Researcher: The target is an SMI1/KNR4 family protein from Pseudomonadota: MDAFQFNKEVKPLLKGYSVEYSTFANGDFGELERIELEGFNKLATVEFWSEGWIGIDIYDYAGDEQVMNILLSPEEKDLVPKAFEKFLDTLNRNS

The starting nanobody is: DVQLVESGGGLVQPGGSLRLSCAASGFTYRINVMGWFRQAPGKEREFIGAINLSDGETWYAYSEKGRFTISRDNSKNTLYLQMNSLRPEDTAVYYCAAARYDTIEEPFYQYWGQGTLVTVSS

Modelled complex:
């Protein structure tokens, strides 16, 4: 999963969120691509480093709690499908 | 976004103690780890220690040998560094930093203060 695949395969499954893309160079883990989504009292961030690190964070304003926070190393590729399944389930929950 | 402001730096005699503070403001719910770094003139920035904001777990650099203690104020988004038995080698700019994720690796500290100078000298 990278930012291109996210935009193609994940983003279309998220309706009602505003989406912002940012790129940051000069990191120890390469280029960072950040995707920020806001809607339904949630703020979500997905971060892709070009060296293969993936970060996911979801904050729920209604419950005043962080409902997802995970950092996956390049060696944890087998966990990525479940991480984005949880991400989608969390953002598509109406409450 | 998150802003970090250090305070408490200054001149202190060898063997003395000093307590640094770091106030976090803005979207502080976006951070999970806060830590302290320092940079002496002509040297690379080095990790001192960190605390997980959820469970209070602490990590310290091996070289600190129990002279420094990290703590926080649960209600005010403030991180502290208690420094005891200070030596001239502790002279540096001290930085507060915060990470979005549960990690102590320096590249994941996305938020940095401007630093506060500590000088240990007779």
């Amino acid at each position: 999963m990278d930012a291109f695949q996210f935009n193609k395969e994940v983003k279309p499954l998220l309706k009602g969120y505003s989406v912002e893309y940012s790129t940051f160079a000069n990191g120890d883990f390469g280029e960072l691509e950040r995707i920020e989504l806001e809607g339904f009292n949630k703020l979500a961030t997905v971060e892709f480093w070009s060296e293969g690190w993936i970060g996911i964070d979801i904050y729920d304003y209604a419950g005043d709690e962080q409902v997802m926070n995970i950092l996956l190393s390049p060696e944890e590729k087998d966990l990525v499908p479940k991480a984005f399944e949880k991400f989608l389930d969390t953002l598509n929950r109406n409450s | 976004d998150v802003q970090l402001v250090e305070s408490g730096g200054g001149l202190v005699q060898p063997g003395g103690s000093l307590r640094l503070s770091c106030a976090a403001s803005g979207f502080t719910y976006r951070i999970n780890v806060m830590g302290w770094f320092r940079q002496a003139p002509g040297k690379e920035r080095e990790f001192i220690g960190a605390i997980n904001l959820s469970d209070g777990e602490t990590w310290y650099a091996y070289s600190e040998k129990g002279r420094f203690t990290i703590s926080r104020d649960n209600s005010k988004n403030t991180l502290y560094l208690q420094m005891n038995s200070l030596r001239p080698e502790d002279t540096a700019v001290y930085y507060c930093a915060a990470a979005r994720y549960d990690t102590i690796e320096e590249p994941f500290y996305q938020y940095w203060g401007q630093g506060t100078l500590v000088t240990v000298s007779s």

How does it sit?

Modeller: All structures and binding outcomes here are computed predictions, not measurements. Numbering runs sequentially along each chain, without an antibody scheme.

The binder's CDR3 loop lies across the target's strands. Its R100 forms a salt bridge with target E47, which also hydrogen-bonds to binder Y101 and Q110. Binder F108 rests on a hydrophobic patch of target F29, W49, W53 and L71. CDR1 reaches target L43, Y59, Y61 and Q66.

Researcher: The first candidate changes the binder's Y to L at position 101, D to P at 102 and F to L at 108. Y101 lies against target E47, G55, I70 and L71, D102 grazes target N69, and F108 covers the patch. Is this a gain-of-binding variant?

Modeller: No, it is predicted to lose binding heavily, and no reliable pose emerges. Removing two aromatic rings may be responsible, but the mutations are not separated.

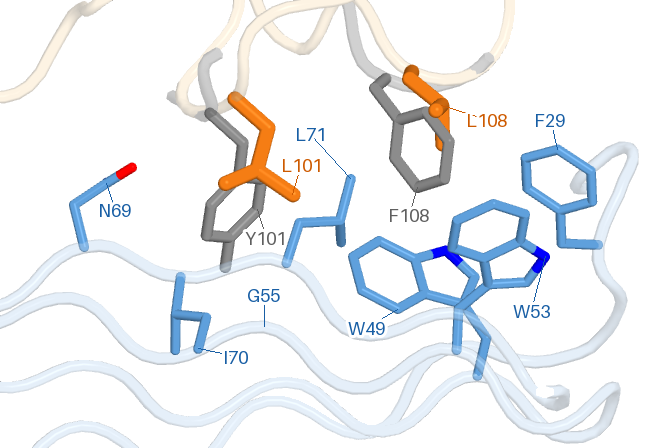
Y to L at 101 and F to L at 108 are overlaid on the earlier pose, with old side chains gray, new ones orange and target residues, including W49, W53 and L71, blue. Throughout, dashed lines are the polar contacts of just the one model drawn; the text counts only contacts that most of the models share.

Researcher: Take Y to V at position 101 alone, replacing the tyrosine that bonds to target E47. Will it bind worse?

Modeller: Yes, far worse in the prediction, with no dependable placement. Valine probably cannot span the surface the ring covers, and it has no hydroxyl for hydrogen bonding.

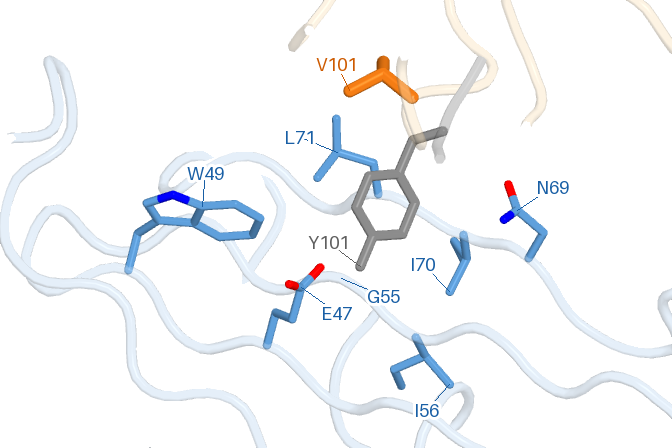
Y to V at 101 is overlaid on the earlier pose near target E47, G55, I70 and L71.

Researcher: Binder P107 rests on target D28 and F29. Explain what P to Y at position 107 does.

Modeller: It leaves predicted binding about unchanged, so the starting design remains the current lead. Tyrosine keeps those contacts, reaches target G27 and hydrogen-bonds to target W49. The added contacts bring no clear benefit, and the structure doesn't show why.

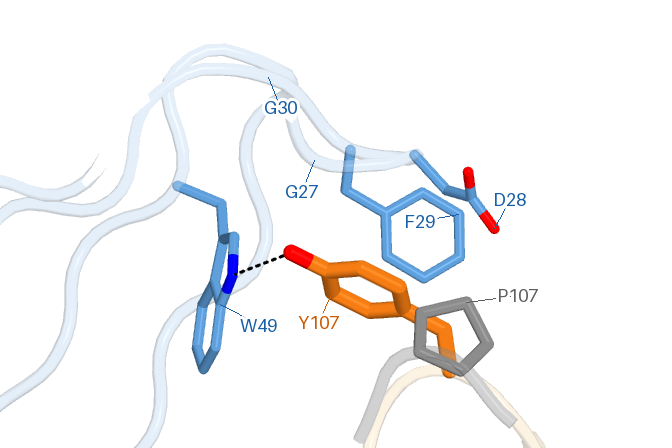
P to Y at 107 appears beside target G27, D28, F29 and W49.

Researcher: Binder Q110 hydrogen-bonds to target E47. Which way does Q to E at position 110 shift affinity?

Modeller: Upward; predicted affinity rises, and this becomes the current lead. E110 forms a salt bridge with target R34, while binder R100 gains one with target D57. Better charge pairing is the likely reason.

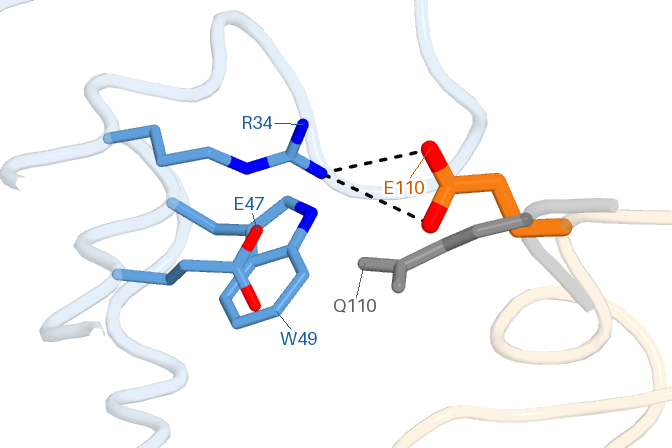
Q to E at 110 is shown with target R34, E47 and W49.

Researcher: Keeping E110, add T to A at position 58, D to P at 102, T to V at 103 and P to R at 107. T58 has no stable contact; the others touch target N69 (faintly), L71, and D28 and F29, respectively. Does it attach better?

Modeller: No, it is expected to attach much less well, and its position is uncertain. Proline might distort CDR3, though any of the four could contribute.

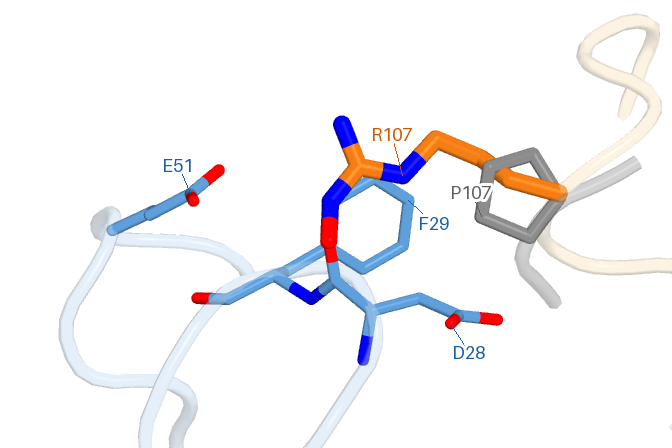
P to R at 107 is drawn near target D28, F29 and E51.

Researcher: Consider A to G at position 99, T to V at 103, E to K at 105 and P to R at 107. Binder A99 and E105 lack steady contacts, while T103 meets target L71 and P107 target D28 and F29. Is this an upgrade?

Modeller: No, it is a large predicted downgrade, without a trustworthy pose. A looser, more positive loop may be the trouble.

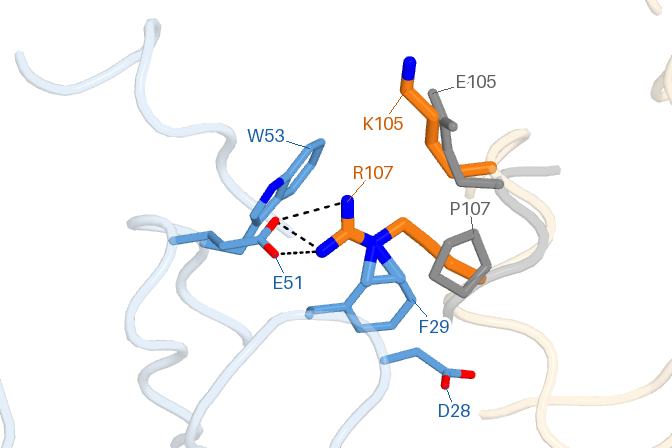
P to R at 107 and E to K at 105 appear with target D28, F29, E51 and W53.

Researcher: Next come R to G at position 100, Y to I at 101 and T to I at 103. R100 pairs with target E47 and D57, and the other two lean on target L71. Does this count as a gain?

Modeller: No, modelled binding falls sharply, and no pose is convincing. Losing both the arginine's salt bridges and the tyrosine ring plausibly strips the centre of the interface.

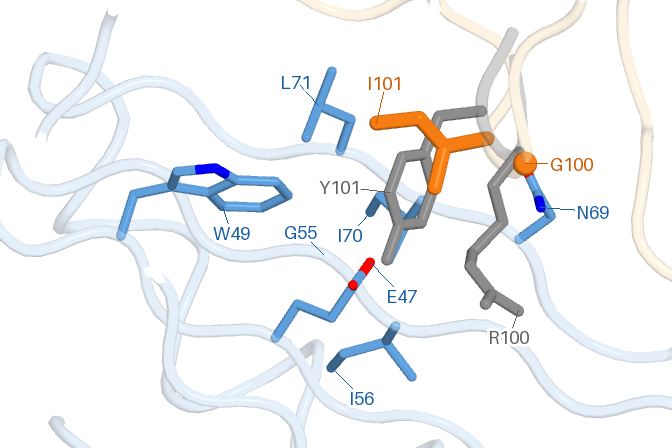
Y to I at 101 and R to G at 100 are overlaid on the earlier pose near target E47, G55 and N69.

Researcher: Try A to D at position 99, R to L at 100 and P to E at 107. A99 has no steady partner, R100 bridges those target acids, and P107 adjoins target D28. Will binding be worse?

Modeller: Yes, it is predicted to be much worse, with the placement unresolved. Adding two acids and removing an arginine probably suits this acidic surface poorly.

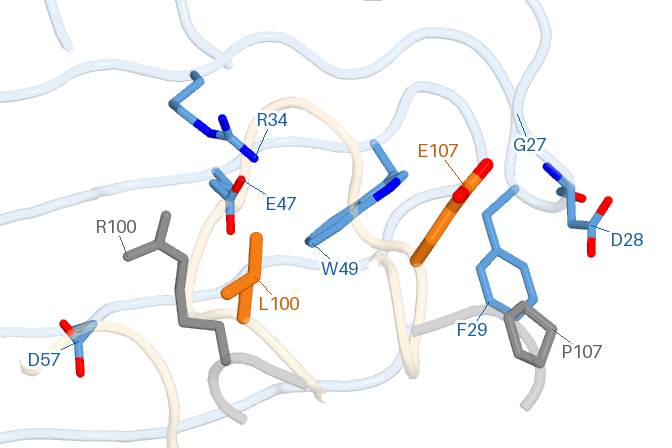
R to L at 100 and P to E at 107 are overlaid on the earlier pose near target D28, E47 and D57.

Researcher: Binder N32 brushes target Q66 and N69, D102 brushes that same N69, and Y101 bonds to target E47. Explain what N to D at position 32, Y to R at 101 and D to Y at 102 do.

Modeller: They severely impair predicted binding, leaving no reliable contacts to read. Losing Y101 is a likely contributor, given the valine result.

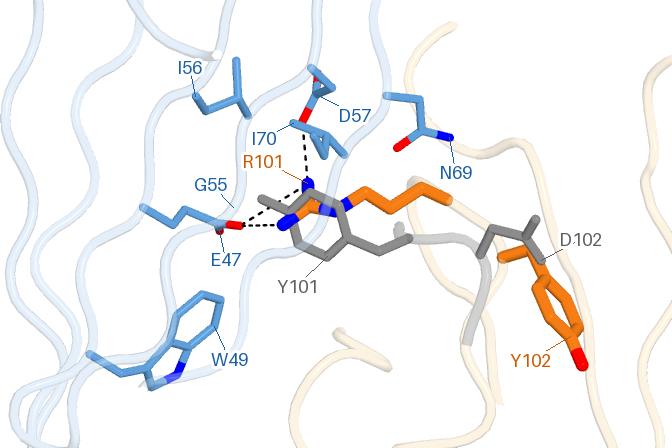
Y to R at 101 and D to Y at 102 are shown with target E47, D57 and N69.

Researcher: Now take N to Y at position 32, P to R at 107 and E back to Q at 110. The old residues respectively graze target Q66 and N69, rest on target D28 and F29, and pair with target R34. Which way does affinity move?

Modeller: Downward, in the prediction. Y32 lies against target Q66 and N69, and R107 adds target W53. But Q110 only hydrogen-bonds to target R34, and binder R100 loses its bridge to target D57. The lost charge pairs may outweigh the new packing.

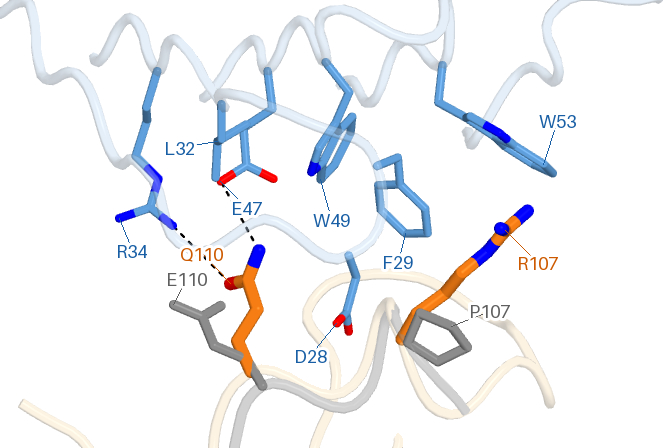
P to R at 107 and E to Q at 110 appear with target D28, F29, R34 and W53.

Researcher: Another candidate has Y to I at position 29, T to M at 103, P to N at 107 and F to V at 108. In the current lead, binder Y29 touches target L43, and the others cover the target's hydrophobic patch and D28. Does it attach better?

Modeller: No, computed attachment is far weaker, with no settled pose. Poorer coverage of the patch is one possible cause.

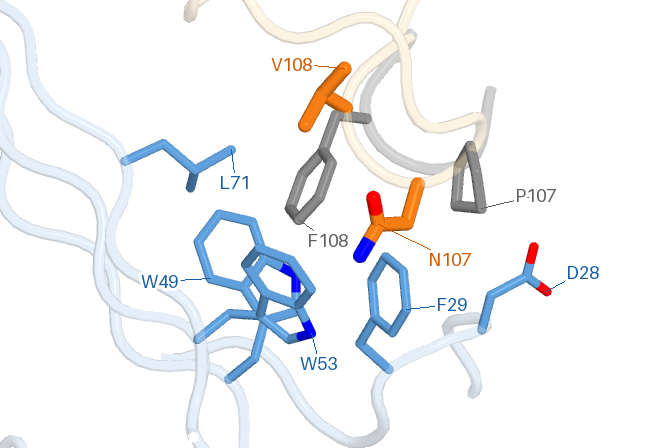
F to V at 108 and P to N at 107 are overlaid on the earlier pose near target F29, W49 and W53.

Researcher: What about Y to Q at position 29, R to H at 30, T to V at 103 and F to L at 108? Y29 meets target L43, R30 pairs with target E36, and T103 and F108 share target L71. Is that an upgrade?

Modeller: No, it is a steep predicted downgrade, and the binder cannot be placed with confidence. Valine at 103 and leucine at 108 recur in poor candidates, but never alone, so the cause stays open.

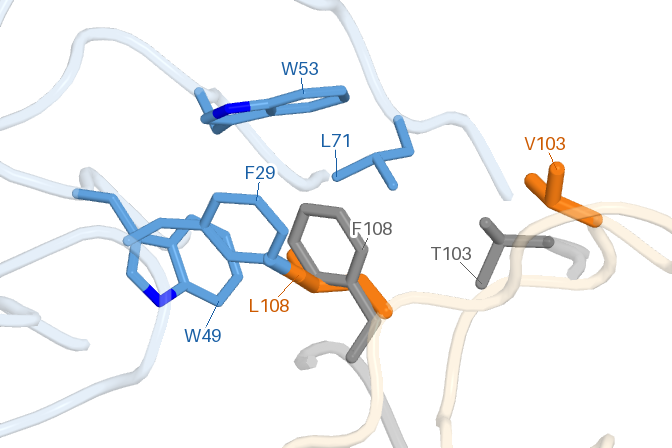
F to L at 108 and T to V at 103 are drawn with target F29, W49, W53 and L71.

Researcher: Take P to R at position 107, F to P at 108 and Y to F at 111. P107 sits on target D28 and F29, F108 on the patch, and Y111 has no steady contact. Is this a gain-of-binding variant?

Modeller: Yes, it gains greatly in predicted binding and becomes the current lead. The pose shifts. P108 covers the same four patch residues, R107 lies on target W53 and L71, and F111 meets target R34. New hydrogen bonds involving backbone join binder R45, Y109 and E110 to target N26, D28 and R34, respectively, though binder R30 loses its bridge to target E36.

Moving the proline may reshape the loop for a better fit. No single mutation earns the credit, and R107 also appears in poorer candidates.

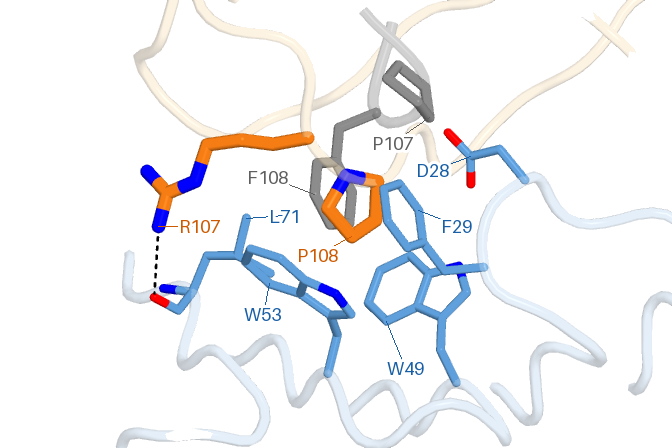
F to P at 108 and P to R at 107 appear with target F29, W49, W53 and L71.

Researcher: From there, try N to S at position 52, Y to H at 101, P to F at 108 and F to Y at 111. N52 lacks a steady contact, Y101 bonds to target E47, P108 covers the patch and F111 touches target R34. Will it bind worse?

Modeller: Yes, far worse by prediction, with no credible pose. Replacing Y101 and removing the new proline are both plausible causes.

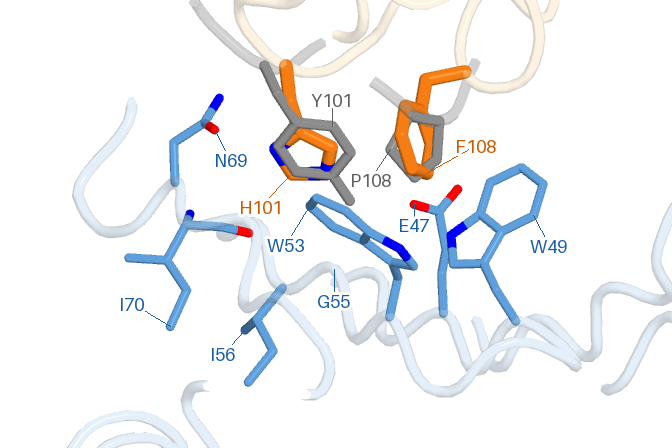
Y to H at 101 and P to F at 108 are shown with target E47, W49, W53 and I70.

Researcher: Explain the effect of I to L at position 31, N to K at 32, A to S at 99 and F to Y at 111. Of these, only F111 steadily touches the target, at R34.

Modeller: They enhance predicted binding, making this the current lead. K32 hydrogen-bonds to target N69, Y111 stays on target R34, and L31 and S99 make no stable contact. Binder D1 gains a salt bridge with target R34, and binder R30 reaches target Y59. Binder Y101 loses its hydrogen bond to target E47 but settles against target I56. The new polar contacts may help, though the four effects cannot be separated.

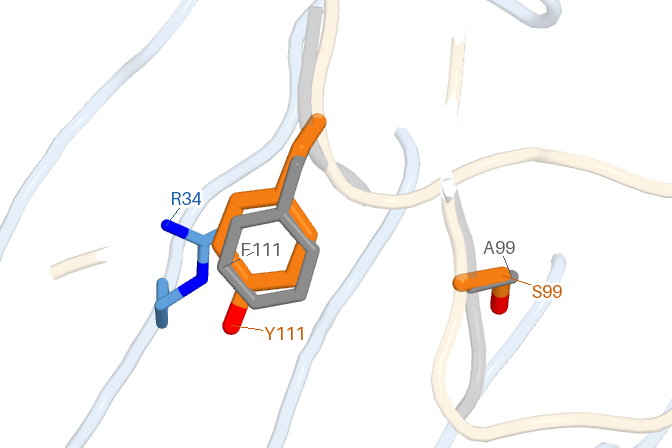
F to Y at 111 and A to S at 99 are drawn with target R34.

Researcher: Binder Y29 now rests on target Y59. Which way does Y to L at position 29 shift affinity?

Modeller: Neither way; predicted affinity is about the same, and the current lead stays. L29 has no lasting contact, suggesting that the tyrosine's packing contributes little.

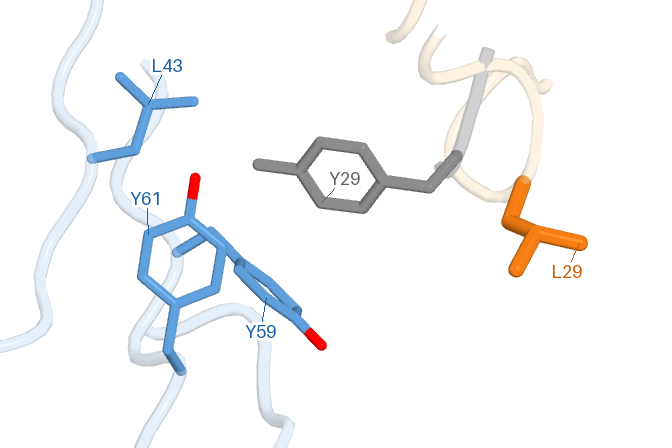
Y to L at 29 appears with target L43, Y59 and Y61.

Researcher: Which design is best overall?

Modeller: The one carrying L31, K32, S99, R107, P108 and E110. It is predicted to bind far better than the start, with a confidently modelled interface.

Its sequence is: DVQLVESGGGLVQPGGSLRLSCAASGFTYRLKVMGWFRQAPGKEREFIGAINLSDGETWYAYSEKGRFTISRDNSKNTLYLQMNSLRPEDTAVYYCAASRYDTIEERPYEYWGQGTLVTVSS

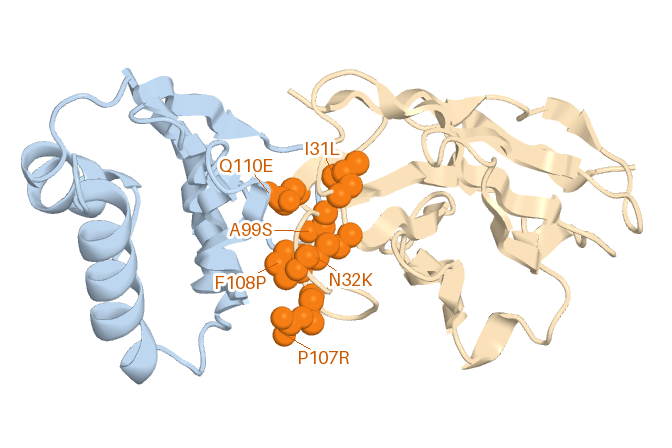
The final complex shows the target in pale blue and the binder in pale orange, with side chains that differ from the start as orange spheres.

Researcher: What does this target want from a binder?

Modeller: The predictions favor an interface carried by CDR3, with arginine at 100 against target T45 and D57, and tyrosine at 101 across target G55, I56, I70 and L71. They favor proline at 108 on the hydrophobic patch, in combination with arginine at 107 along target W53 and an aromatic ring at 111 against target R34. Lysine at 32 offers target N69 a hydrogen bond.

Glutamate at 110 helps on its own, initially pairing with target R34. In the final pose binder D1 makes that salt bridge, while E110 bonds to R34 through its backbone and lies near the like charge of target E47.

The predictions argue against replacing binder Y101 and, from combined mutations only, against removing R100, putting proline at 102, changing T103, or using leucine or valine at 108. Extra contacts alone do not ensure better predicted binding.